The target is a RelE/ParE family toxin from a type II toxin-antitoxin system in Pseudomonadota, possibly just one domain of the protein. The binder is a nanobody.

The target sequence: MTLEPVSGAAKRAFDKLPKDAKEDFAKALQDVMNGRTPSMDFNPLNDLGKGIKGVIELKINGSPAYRTVYVAKFNNKVYLLHAFTKTTNGVDKQAMSVVVKRYKEIPK

The starting nanobody: EVQLVESGGGLVQAGGSLRLSCAASGSISSFQLVGWYRQAPGKQRVVVASIGKDGSIKYSNSVKGRFTISRDNAKNTVYLQMNSLKPEDTAVYYCWLILESGDAYWGQGTQVTVSS

A model of the two together, with the target as the first chain:
Amino acid sequence: MTLEPVSGAAKRAFDKLPKDAKEDFAKALQDVMNGRTPSMDFNPLNDLGKGIKGVIELKINGSPAYRTVYVAKFNNKVYLLHAFTKTTNGVDKQAMSVVVKRYKEIPK
Amino acid sequence: EVQLVESGGGLVQAGGSLRLSCAASGSISSFQLVGWYRQAPGKQRVVVASIGKDGSIKYSNSVKGRFTISRDNAKNTVYLQMNSLKPEDTAVYYCWLILESGDAYWGQGTQVTVSS
């Protein structure tokens, strides 16, 4: 599998994370690319709407907390959809709206 | 199309054990990820155990050493053996599956209640 931001905006969102967070996420994404379960906490996002499946949120917990959202498809690619600093304990509705939009941008 | 059905939940005293089963209506040999998450009332879901397609396993720190995930491909079933149960393990437990196709499924959940 290869890792690819779905868009320039997705790449920029990831690039804004602190260096240590990016390194931790990159290690977990490399596990995913090799067919392993992620080496960090994660959450399957089952409730993003019809037709949106297989989306995983990788989690760095703490203060501050960080998130990276990806989907792996049978076309042998891991698509990076979003990354952000988590500022709430609940669902980040703005971040989830971005994930939904970018899921629809995945090449067919 | 895959349907997932959890079973094996119930009421147990702290220190006790339960074995959860997740029966799949189709083959689980082509999966990308499979696992268990739990959700207590008013809390966010937490993935407690997962298996990758290469057989790698991840546990959350809160259950490591107490819970064991396994699968039986011939029976299309995923298991969660839960030992040394604590009241904080009280939740609805869901199995979930992502196929290599990217299709995803989860079950209806099974209640686990651990009394002190």

The site takes in the target's loop from G35 to D41, the adjoining strand from F42 to P44, and patches around K53 and K73. Residues are numbered sequentially along each chain, without an antibody numbering scheme. All structures and effects described here are computational predictions, with no measurements behind them. Each mutant is built on the current lead and compared with it.

### Positions 56 and 98

What do S56->T and I98->L do together? In CDR2, S56 rests against target R36 and hydrogen bonds to the backbone of target T37. In CDR3, I98 touches target G54 and I56.

Predicted binding is reduced, so the starting design stays. Threonine keeps the serine's contacts, while leucine loses target I56, which binder W96 picks up. Leucine's different branching may fit less well, though either mutation could be responsible.

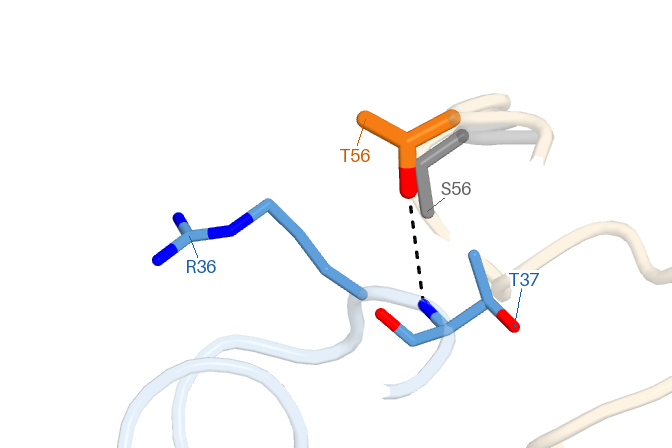
S56->T beside target R36 and T37, with the old side chain in gray, the new one in orange and the target's residues in blue. Each close-up shows one of several predicted models, with close polar atoms joined by dashes; a bond that most other predictions lack is treated as absent in the text.

### Position 58

How does K58->W fare? This CDR2 lysine lies along target S39 and M40 and forms a salt bridge with target D41.

The mutant is expected to be a stronger binder and becomes the current lead. Tryptophan gives up the salt bridge but covers the target from S39 to F42. Its broad ring probably buries enough surface to outweigh an exposed charge pair.

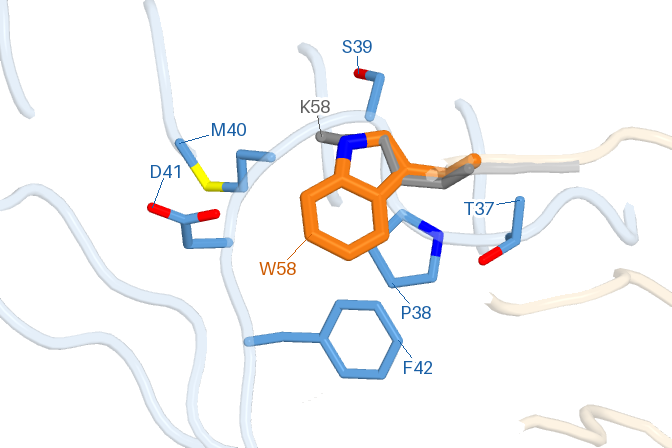
K58->W beside target residues T37 to F42.

### Positions 102 and 104

What comes of G102->N with A104->S? Both CDR3 residues only graze target K53 and G54, and the glycine also brushes target A72.

Predicted binding is improved, and both mutations are carried forward. N102 settles against target K53 and G54, pairs backbone to backbone with G54, and hydrogen bonds to the backbone of target A72, a bond that binder Q32 loses. S104 remains peripheral. The contacts point to the asparagine, although this pair cannot separate the two.

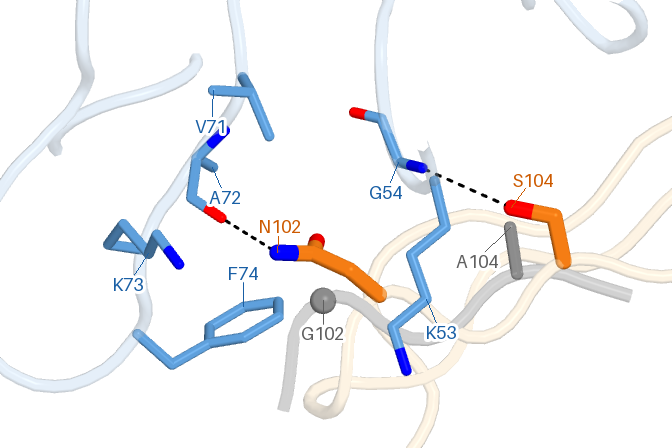
G102->N and A104->S near target K53, G54 and V71 to F74.

### Position 34

Does V34->M matter? This CDR1 valine has no lasting contact with the target.

Predicted binding is essentially unchanged, and valine stays. Methionine makes no steady contact either, which likely explains the result, although neighboring L33 now reaches target F42.

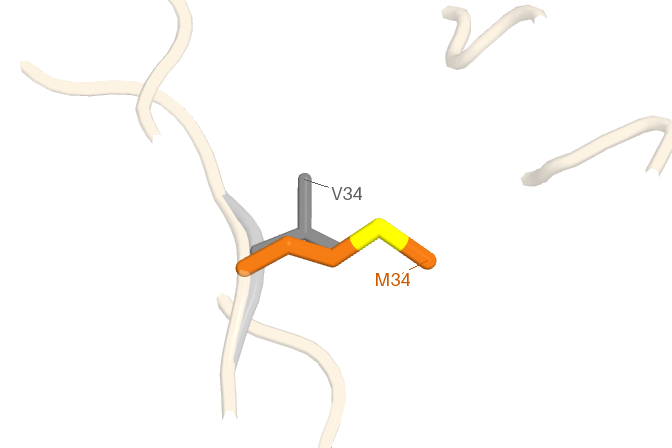
V34->M, with no target residue close enough to be drawn.

### Positions 52 and 56

What happens with G52->A and S56->T? In CDR2, G52 skims target G35 to T37, while S56 holds target R36 and the T37 backbone.

The pair is predicted to be very damaging and is dropped. Alanine presses against target R36 and T37, and threonine again keeps the serine's contacts. However, binder K53 and D54 lose their backbone hydrogen bonds to target G35, and D54 loses its salt bridge to target R36. The added bulk may push the two loops out of register.

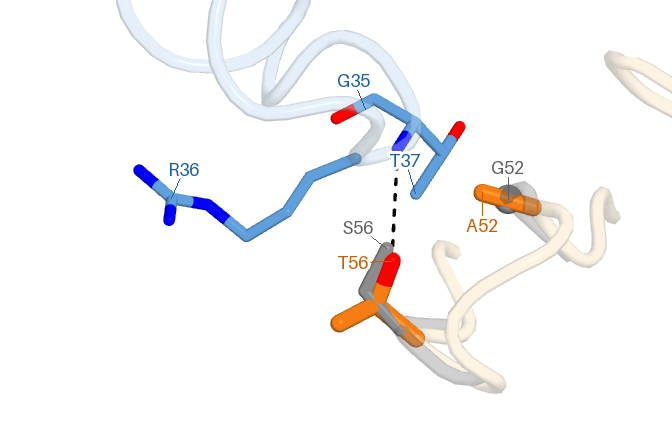
G52->A and S56->T against target G35, R36 and T37.

### Positions 32 and 58

What is the effect of Q32->L with W58->Y? Binder Q32 now only brushes target A72, and W58 spans target S39 to F42.

This is a far poorer predicted binder, and the current lead stands. Leucine gains contact with target A72, but the smaller tyrosine ring misses target S39, and binder N102 no longer rests against target K53 and G54. The loss could come from either end of the interface.

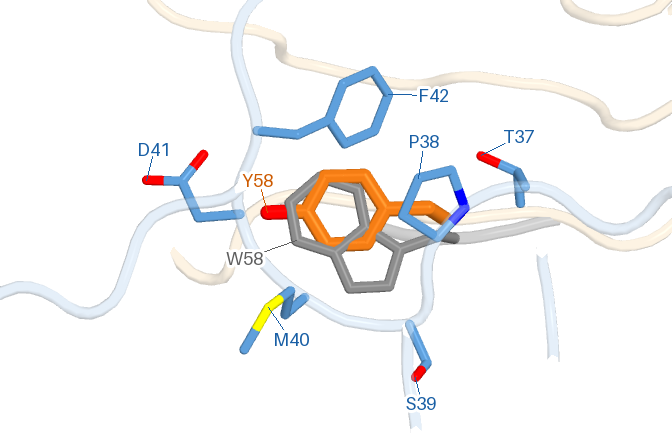
W58->Y beside target residues T37 to F42.

### Position 103

Does D103->E make a difference? This CDR3 aspartate forms a salt bridge with target K53.

The mutation is predicted to be tolerated, with no clear gain, and is not kept. Glutamate preserves the bridge and also leans on the lysine. Charge seems to matter more here than length.

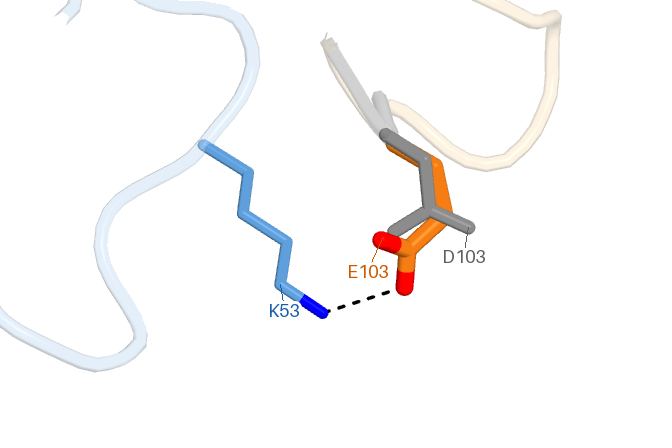
D103->E next to target K53.

### Positions 33 and 56

How do L33->V and S56->F fare? In CDR1, L33 sits against target T37 and P38, across from where S56 meets target R36 and T37.

Predicted binding is sharply reduced, so neither is kept. The complex cannot be modelled reliably, leaving no new contacts to read. Valine may fall short of the target, or phenylalanine may be a poor substitute at a polar position.

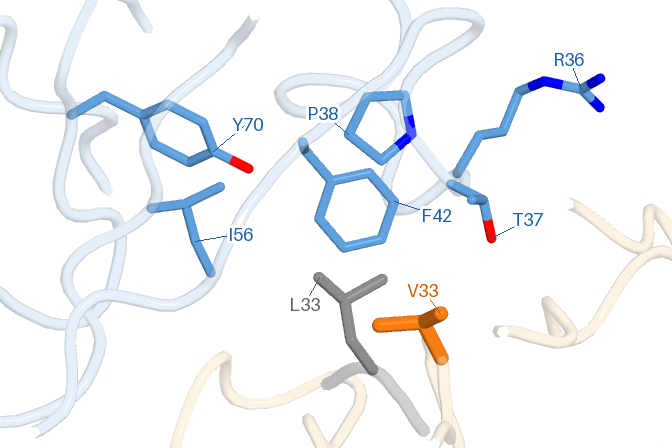
L33->V near target T37, P38 and F42.

### Positions 58 and 102

What follows from W58->Y with N102->G? The tryptophan covers target S39 to F42, and the asparagine engages target K53, G54 and A72.

The mutant is expected to be a much weaker binder and is set aside. Tyrosine misses target D41 this time. Glycine keeps the backbone bond to target G54 but none of the asparagine's other contacts. The nanobody's framework gains contacts, including a salt bridge from R45 to target D47, but these apparently cannot compensate for trimming both side chains.

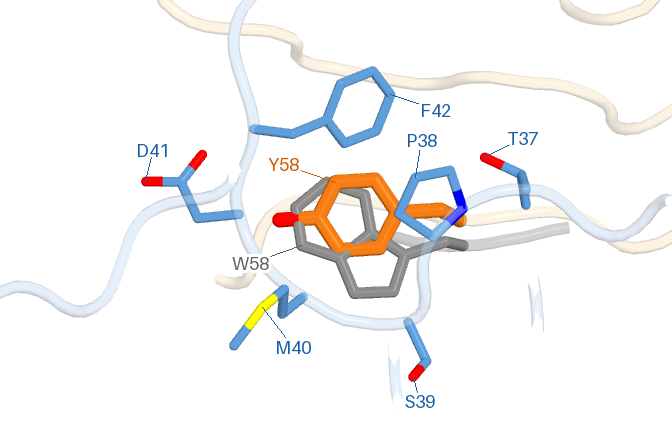
W58->Y alongside target S39, M40, D41 and F42.

### Positions 32 and 33

What do Q32->R and L33->I do in CDR1? The glutamine lies at the edge of target A72, and the leucine touches target T37 and P38.

The pair is predicted to be advantageous and joins the current lead. R32 lies against target K73, while I33 keeps only target T37. In the framework, binder Y37 now hydrogen bonds to the backbone of target F42 and touches target P44, and binder V47 reaches target D41. Meanwhile W58 loses target F42, and CDR2 loses its backbone bonds to target G35. The gain may come from a reseating of the whole nanobody, with neither mutation clearly responsible.

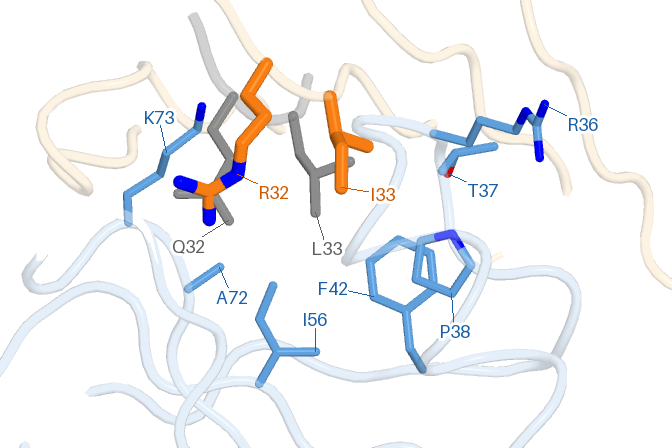
Q32->R and L33->I near target T37, P38, A72 and K73.

### Positions 54 and 100

What happens with D54->R and E100->Q? Binder D54 forms a salt bridge with target R36, and binder E100 forms one with target K73.

These mutations are expected to hurt badly and are dropped. No dependable binding arrangement emerges. A plausible cause is electrostatic, since both acids are removed and an arginine is placed opposite the target's own.

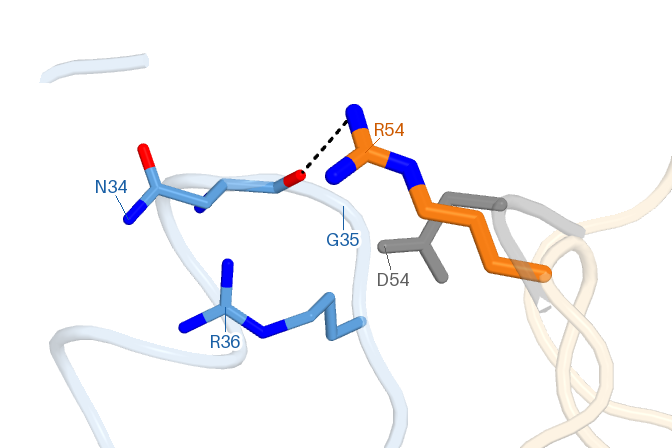
D54->R near target N34, G35 and R36.

### Positions 54 and 56

How does D54->E combine with S56->H? Both original residues touch target R36, with the aspartate pairing with its charge and the serine also bonding to the target T37 backbone.

Predicted binding is about the same, and the current lead stays. Glutamate makes no stable contact. Histidine loses the T37 bond but rests against target R36 and hydrogen bonds to it, perhaps offsetting the losses. The salt bridge at 54 therefore looks replaceable.

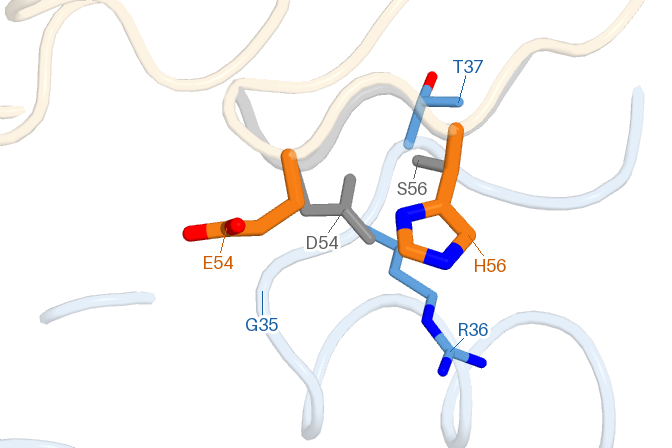
D54->E and S56->H beside target G35, R36 and T37.

### Positions 33 and 58

What comes of I33->L with W58->R? The isoleucine touches target T37, and the tryptophan covers target S39 to D41.

The result is a poorer predicted binder, and it is not kept. Leucine reaches target T37, P38 and F42. Arginine lies along target S39 and M40, bonds to the M40 backbone and forms a salt bridge with target D41. Yet the framework contacts recently gained by binder Y37 and V47 disappear, suggesting that the nanobody slips from its newer seating.

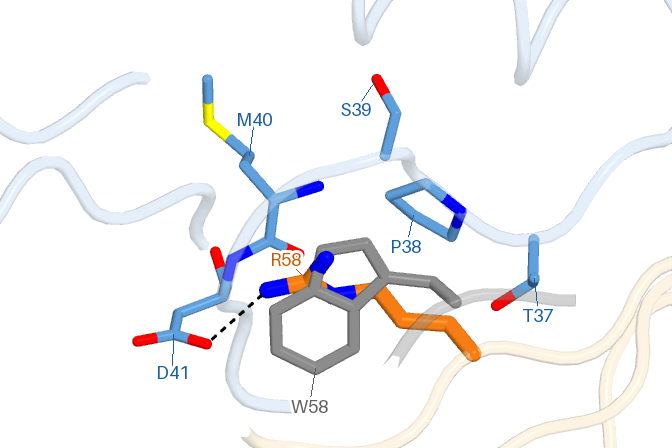
W58->R beside target residues T37 to D41.

### Position 50

What does S50->I do? This CDR2 serine hydrogen bonds to target T37 and touches target F42.

Predicted binding is greatly reduced, so serine stays. The nanobody can no longer be placed on the target with confidence. Isoleucine cannot make the hydrogen bond, and its branched side chain probably crowds this spot.

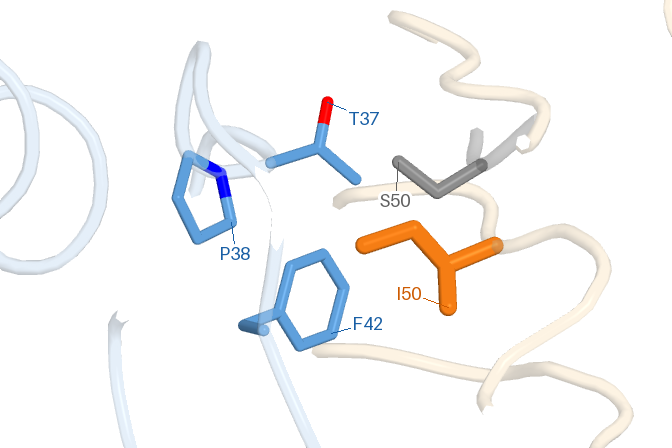
S50->I near target T37, P38 and F42.

### Position 98

Does I98->V matter? In the current lead, this isoleucine makes only glancing contact with target G54 and I56.

The mutant is expected to be a weaker binder, and isoleucine stays. Valine has no steady target contact. Binder R32 and E100 lose target K73, and binder S101 loses its backbone bond to target K53, despite new bonds from binder S104 and W106 to target N46. Isoleucine may help position CDR3, which would also fit the earlier mutant containing leucine.

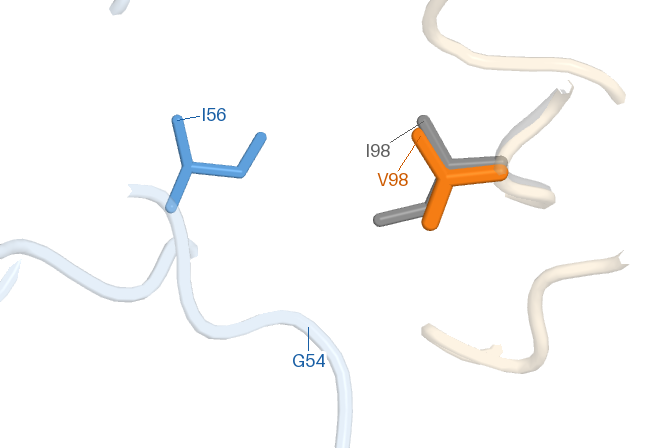
I98->V near target G54 and I56.

### Position 102

What is the effect of N102->D? The asparagine lies against target K53 and G54 and hydrogen bonds to the backbones of target G54 and A72.

The mutation is predicted to be severely damaging and is dropped. Aspartate gains a salt bridge with target K73 but loses both hydrogen bonds, while binder R32 and E100 lose their hold on that lysine. Aspartate lacks the amide's hydrogen bond donor, and it likely competes with E100 for the same charge.

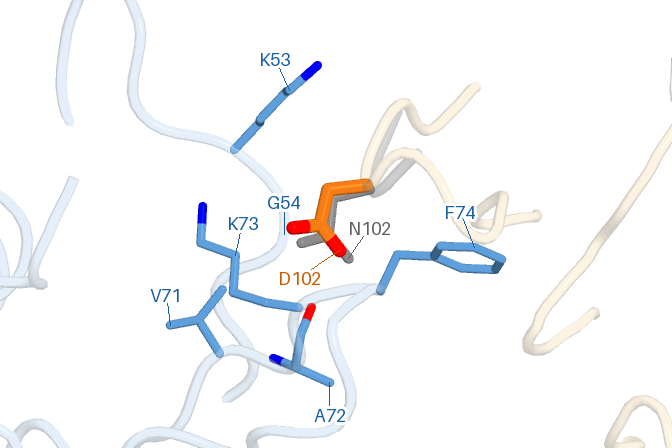
N102->D near target K53, G54, A72 and K73.

### Position 58

How does W58->K fare in the current lead? The tryptophan lies across target S39, M40 and D41.

Restoring the original lysine is expected to hurt greatly, so tryptophan stays. The predicted complex is too uncertain to show contacts. Together with the earlier gain from K58->W, this suggests that the broad ring is an important anchor.

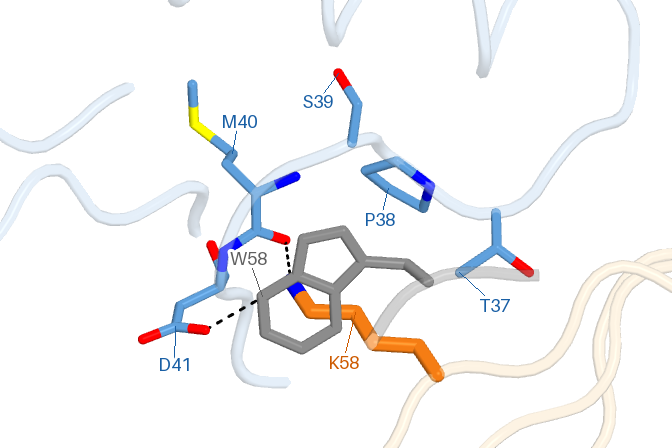
W58->K beside target residues T37 to D41.

### What this target wants

The best design carries Q32->R, L33->I, K58->W, G102->N and A104->S. It is a far better predicted binder than the start, with a confidently modelled interface.

Its sequence: EVQLVESGGGLVQAGGSLRLSCAASGSISSFRIVGWYRQAPGKQRVVVASIGKDGSIWYSNSVKGRFTISRDNAKNTVYLQMNSLKPEDTAVYYCWLILESNDSYWGQGTQVTVSS

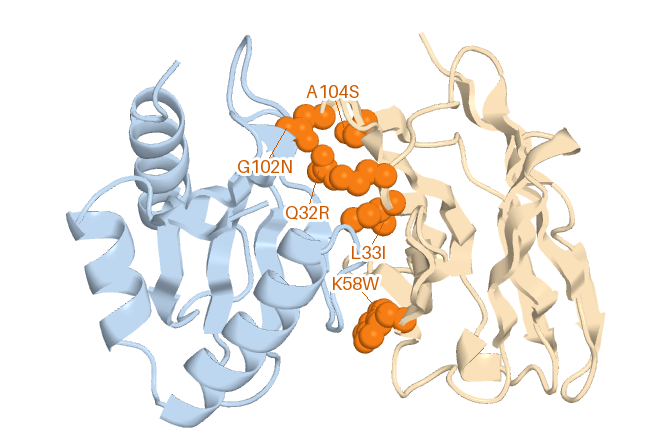
The final complex, with the target in pale blue, the binder in pale orange and the side chains that differ from the start as orange spheres.

The predictions favor tryptophan at binder position 58, covering target S39 to D41, and asparagine at 102, bonding to the target backbone at G54 and A72. These positions have the clearest support, along with a small, polar serine at 50 and isoleucine at 98. In CDR1, R32 and I33 are favored as a pair. Binder Y37, V47 and W96 complete the contact with target D41, F42 and P44.

Around the edges, the favored design sets binder D54, E100 and D103 opposite target R36, K73 and K53, respectively. Either acid suits 103, and E54 with H56 is tolerated.

The predictions argue against a bulky hydrophobic residue at 50, valine at 98, aspartate at 102 and lysine at 58. Tyrosine or arginine at 58, alanine at 52, threonine or phenylalanine at 56 and arginine at 54 also look risky, though each appears only alongside another mutation. A new salt bridge is no guarantee of better predicted binding here, especially when it comes at the cost of broad surface contact or hydrogen bonds to the target's backbone.